A phenylalanine in a loop of the target, together with a nearby valine and leucine, gave this site a hydrophobic patch bordered by polar helical side chains. The target was large ribosomal subunit protein uL11 from the Asgard group, and the binder was a nanobody.

Target sequence: MSADMETVSLLVDAGEAKPSGALAPALGPLGLNLGKVIADINKETLTFKGMKVPVSIVVDKATKEYTIEVGLPPTSALVLNEIGLSKGGGLAGTEVVGNLTFEQVLNVAKAKRSDLLAASLKAAAKEVLGTTVSMGITTEGEDPRAIQKRIDAGDFDSQIKKAESN

Starting nanobody: EVQLVESGGGLVKPGGSLRLSCAASGFTFSINNMAWFRQAPGKEREFVSKIGILGSTQYADSVKGRFTISRDNAKNSLYLQMNSLRAEDTAVYYCARVPFGGTPWNNIWGQGTLVTVSS

All structures and binding outcomes described here came from computation, and none was measured. Residues are numbered sequentially along each chain, without an antibody numbering scheme. Each variant was built on the running best, initially the starting nanobody, and compared with it.

The first substitution, F100H, altered a CDR3 residue that rested against target M51, L80 and N81 and hydrogen-bonded through its backbone to target T47. Predicted affinity was lower. The variant could not be placed reliably, so no new contacts were available to explain the decline.

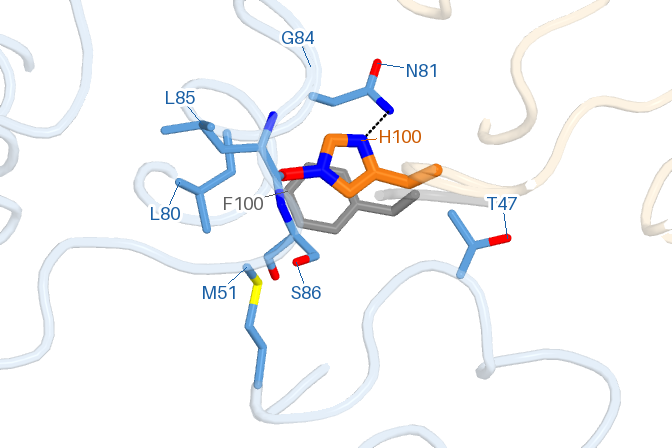
F100H is shown with target T47, M51, L80 and N81, with the old side chain gray, the new one orange and target residues blue. Each close-up shows one of several predicted models, with close polar atoms joined by dashes; the text goes by what most predictions agree on, which may be fewer bonds.

In CDR2, S56R replaced a serine that hydrogen-bonded to the target's helical residues E82 and N107. This variant came out far behind in the prediction, with no dependable binding geometry. Arginine can pair with glutamate, but it may have been too long for the space that serine occupied.

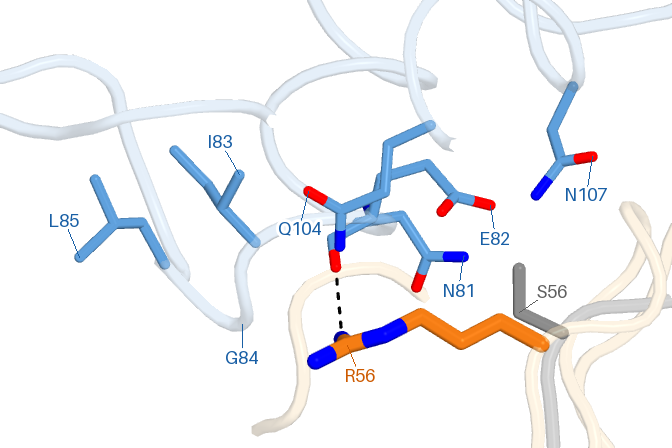
S56R is shown among target N81, E82, L85, Q104 and N107.

S56D put a short acidic side chain in place of the same hydroxyl beside target E82 and N107. It was computed to be strongly unfavorable, and the complex was left uncertain. Repulsion between the aspartate and E82 was a plausible cause.

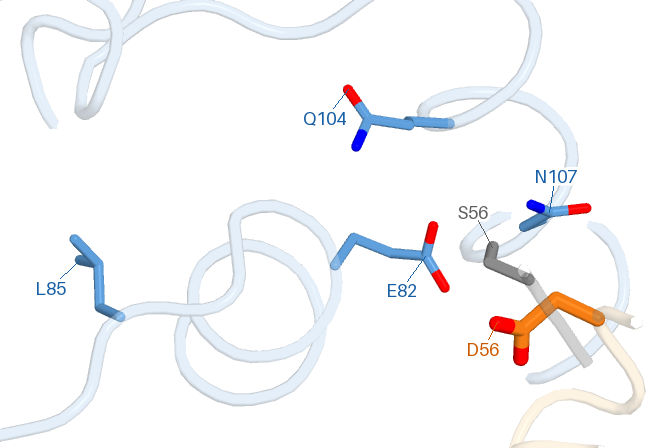
S56D appears with target E82, L85, Q104 and N107.

S56K offered those same partners a flexible, positively charged side chain. The nanobody was predicted to bind much worse and had no well-defined placement. Since both charges had fared badly, the likeliest inference was that this position suited a small, neutral hydrogen-bonding group.

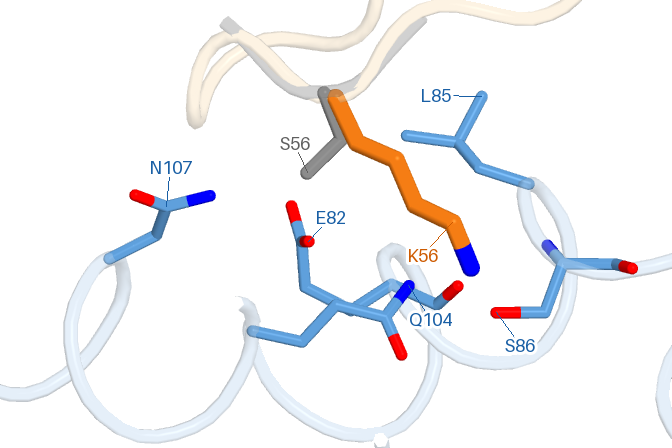
The S56K variant is laid onto the earlier design's pose, near target E82, Q104 and N107.

In CDR1, N33W exchanged an asparagine that hydrogen-bonded to target N81 for tryptophan. Predicted affinity was far lower, and no trustworthy arrangement emerged. The large indole probably could not reproduce the amide's bond without crowding the target helix.

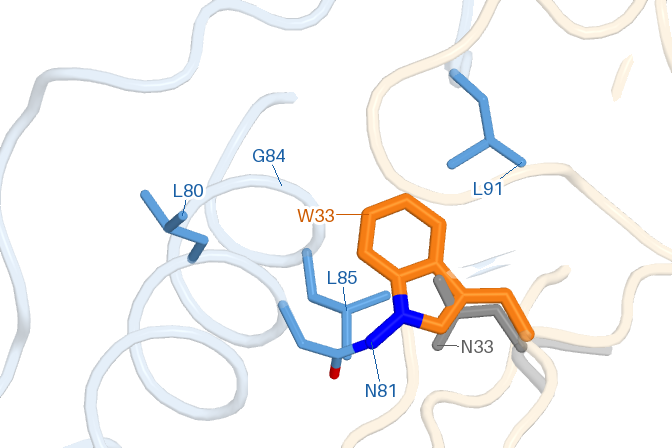
N33W is shown with target L80, N81, G84, L85 and L91.

F100N substituted a small amide for the ring that lay against target M51, L80 and N81. The prediction was essentially unchanged, and phenylalanine was retained. In a shifted pose, N100 kept a backbone bond to target T47, touched N81 and hydrogen-bonded to the backbone of L85. That new bond may have offset losses elsewhere: binder F47 left target G89, and binder K50 and Q58 each lost an interaction with target L85.

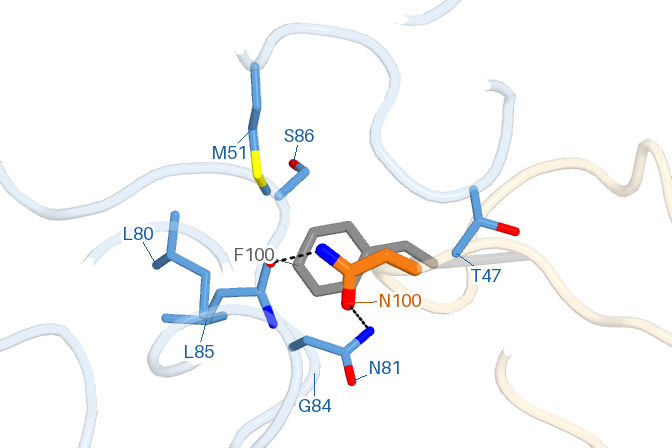
F100N appears with target T47, M51, L80, N81 and L85.

L54H changed a CDR2 leucine nestled among target L78, E82, N107 and V108. The substitution was computed to be highly unfavorable and yielded no reliable complex. A polar imidazole was presumably a poor match for the aliphatic surfaces of L78 and V108.

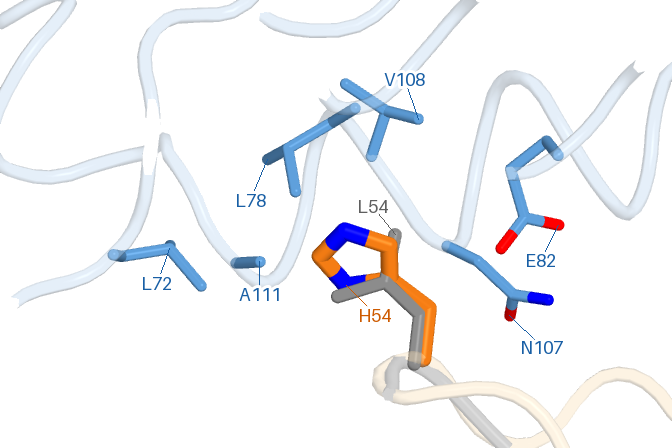
The L54H variant is laid onto the earlier design's pose, among target L78, E82, N107 and V108.

F27Y added a hydroxyl to a CDR1 ring that only grazed target E44. The variant came out about level in the prediction and was not carried forward. Tyrosine made equally little contact, consistent with a peripheral position. Elsewhere, binder K50 gained hydrogen bonds to the target backbone at L85 and K87, while binder Q58 lost its packing against L85.

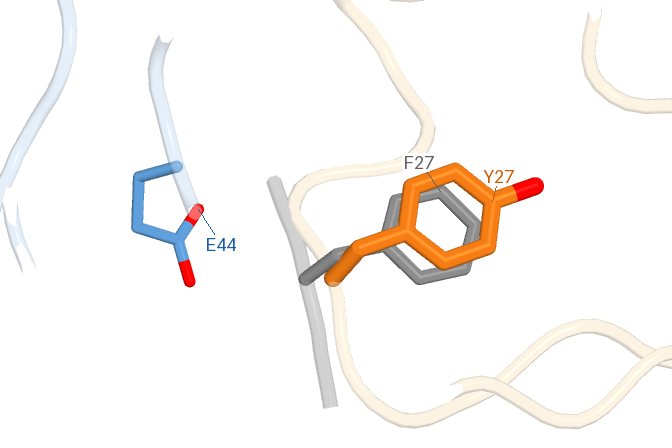
F27Y is shown beside target E44.

G101R placed a long side chain on a CDR3 glycine that had made only glancing contact with target A92 and G93. Predicted affinity was higher, and this variant became the running best. The arginine lay against target M51, binder F100 reached target L78, and binder N32 gained packing and a hydrogen bond with target T47. These additions apparently outweighed the interactions that binder Q58 lost with target L85 and S86.

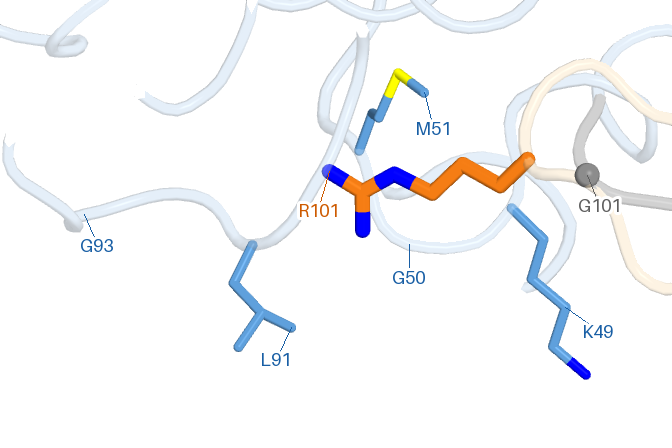
G101R appears with target K49, G50, M51, L91 and G93.

With R101 in place, S56K was tried again, the serine still bonding to target E82 and N107. The variant fell far behind in the prediction and could not be positioned with confidence. The change in CDR3 had evidently done nothing to accommodate lysine in CDR2.

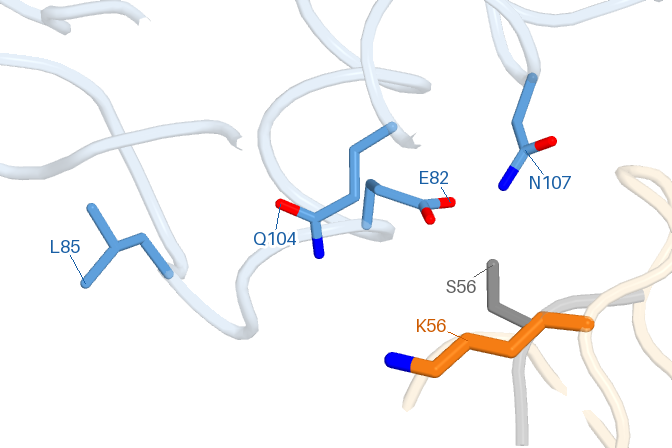
S56K is shown with target E82, L85, Q104 and N107.

P99T replaced a CDR3 proline that merely brushed target T47. This nanobody was predicted to bind worse. Threonine touched T47 just as lightly, but the pose moved, and the neighboring F100 lost contact with target P73, A77 and L78. Proline restricts backbone rotation, so it may have served by holding the loop in a shape that presented F100 to the target.

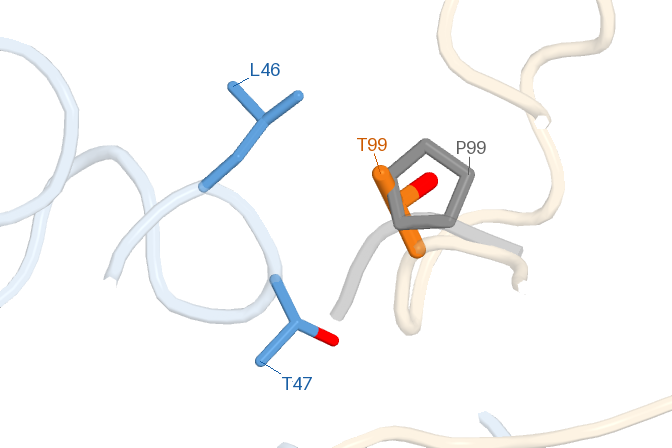
P99T appears beside target L46 and T47.

The double substitution N32L/N33H altered adjacent CDR1 asparagines, which hydrogen-bonded to target T47 and N81, respectively. Predicted affinity was much lower, and the binding mode was unresolved. Loss of the amide hydrogen bonds was a reasonable explanation, although the effect could not be assigned to either substitution alone.

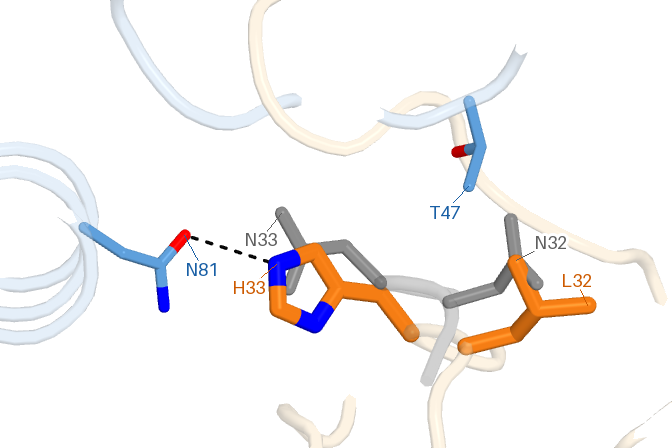
N32L/N33H is shown with target T47 and N81.

I31L exchanged one isomer for another where CDR1 met target F48 and the strand residue V70. The variant came out far ahead in the prediction and became the running best, now carrying I31L/G101R. Leucine touched the same partners, and binder N32 lost its packing against target T47, so the contacts did not explain the large gain. Moving the side-chain branch one carbon away from the backbone may have allowed a better fit to the hydrophobic patch.

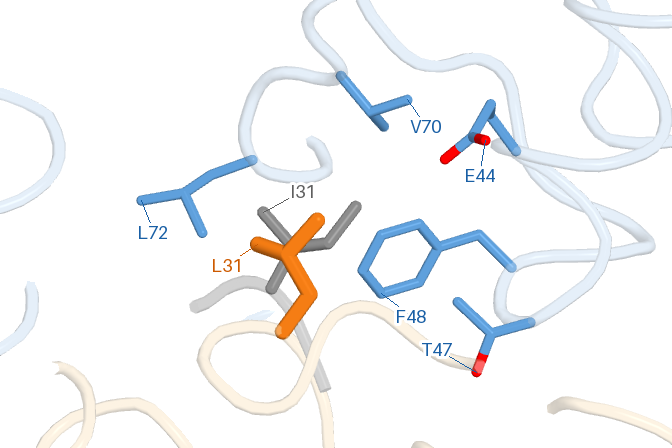
I31L appears with target E44, T47, F48, V70 and L72.

I53L/R101Y combined changes in CDR2 and CDR3. In the running best, I53 only skimmed target L72, L78 and N81, whereas R101 now lay along target L80 and N81, bonding to the backbone of L80 and through its own backbone to N81. The pair was computed to be favorable, and both substitutions were carried forward. L53 made light contact with target F48, L72 and N81. Y101 gave up the bond to L80 but preserved the packing and the backbone bond to N81. A rigid ring may have covered this helix at less cost in flexibility than arginine, but no variant separated its contribution from that of L53.

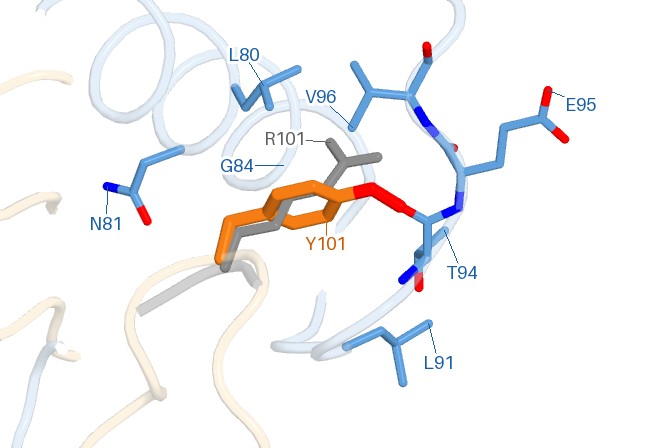
R101Y is shown with target L80, N81, G84, L91 and T94.

F100H was then revisited in a setting where the phenylalanine was surrounded by target F48, M51, P73, A77, L78 and N81. Predicted affinity was far lower. Histidine touched target T47, F48 and N81 and hydrogen-bonded to the N81 backbone, but it no longer engaged M51, P73, A77 or L78. Binder Y101 also lost its hold on N81, and binder W105 left target K49, although binder L54 gained contact with target E82. The new polar bond seemed a poor exchange for the hydrophobic enclosure. Asparagine had been tolerated here, but in the starting background and with a shifted pose.

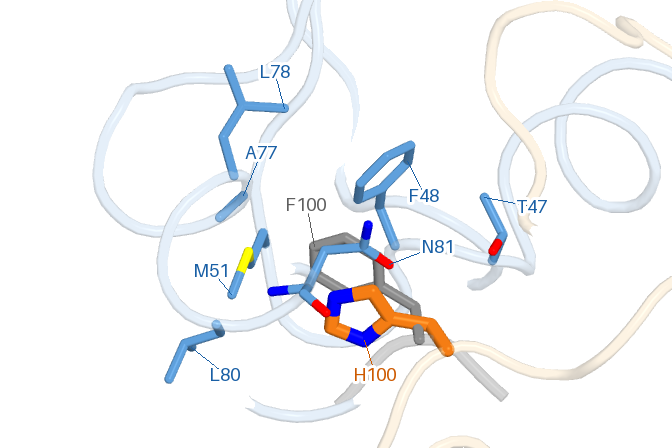
F100H appears among target T47, F48, M51, A77, L78 and N81.

L54F enlarged the CDR2 leucine, which by then contacted target L78, N107, V108 and A111. The variant came out behind in the prediction. The ring reached target L72 and kept L78, N107 and A111, but lost V108. Elsewhere, binder F47 and V98 gained contact with target G89 and L91, respectively, while binder N33 lost target L85. Taken with L54H, this suggested that leucine's branched shape mattered as well as its hydrophobicity.

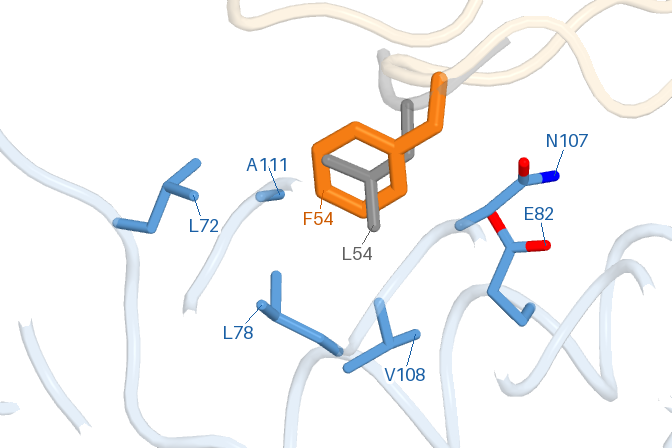
L54F is shown with target L72, L78, N107, V108 and A111.

W105E replaced a CDR3 tryptophan that lay against target L46 and K49 and hydrogen-bonded to the L46 backbone. The variant was predicted to bind much worse. Glutamate made no lasting target contact, even with the oppositely charged K49. As the pose shifted, binder Y101 lost its interactions with target N81, and binder Q58 lost its bond to the target S86 backbone. New contacts at binder N32, L54 and F100 did not compensate, suggesting that the broad indole had helped to fix the nanobody's orientation.

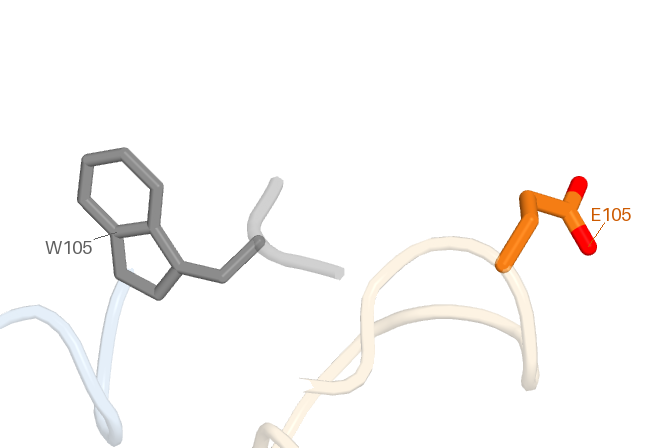
W105E is shown with the old binder laid onto the new pose and no target residue close enough to be drawn.

The best design overall was therefore the one produced by I53L/R101Y. It differed from the start by I31L/I53L/G101Y, had a confidently modelled interface, and was predicted to bind far better than the starting nanobody.

Final sequence: EVQLVESGGGLVKPGGSLRLSCAASGFTFSLNNMAWFRQAPGKEREFVSKIGLLGSTQYADSVKGRFTISRDNAKNSLYLQMNSLRAEDTAVYYCARVPFYGTPWNNIWGQGTLVTVSS

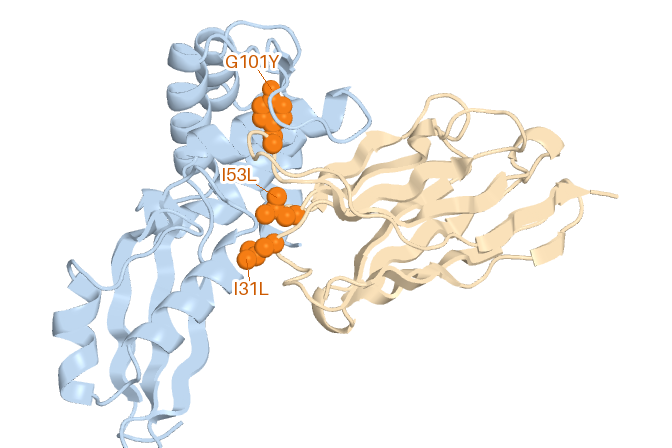
The final complex is shown with the target pale blue, the binder pale orange and the side chains of I31L/I53L/G101Y as orange spheres.

Taken together, the predictions favored a binder with closely fitted hydrophobic side chains on all three CDRs. Leucine at position 31 suited target F48 and V70, and leucine at 54 suited the helical surface of target L78, V108 and A111. In CDR3, they favored phenylalanine at 100 among target F48, M51, P73, A77 and L78, probably supported by proline at 99, and tryptophan at 105 against target L46 and K49. Position 101 did better with a substantial side chain than with glycine, and the best combination set tyrosine there, along target L80 and N81, with leucine at 53.

Around these residues, the predictions favored small, neutral hydrogen-bonding groups: serine at binder position 56 for target E82 and N107, asparagine at 33 for target N81 and, less certainly, asparagine at 32 for target T47. They disfavored charge of either sign at 56, tryptophan at 33, rings at 54, threonine at 99, histidine at 100 and glutamate at 105.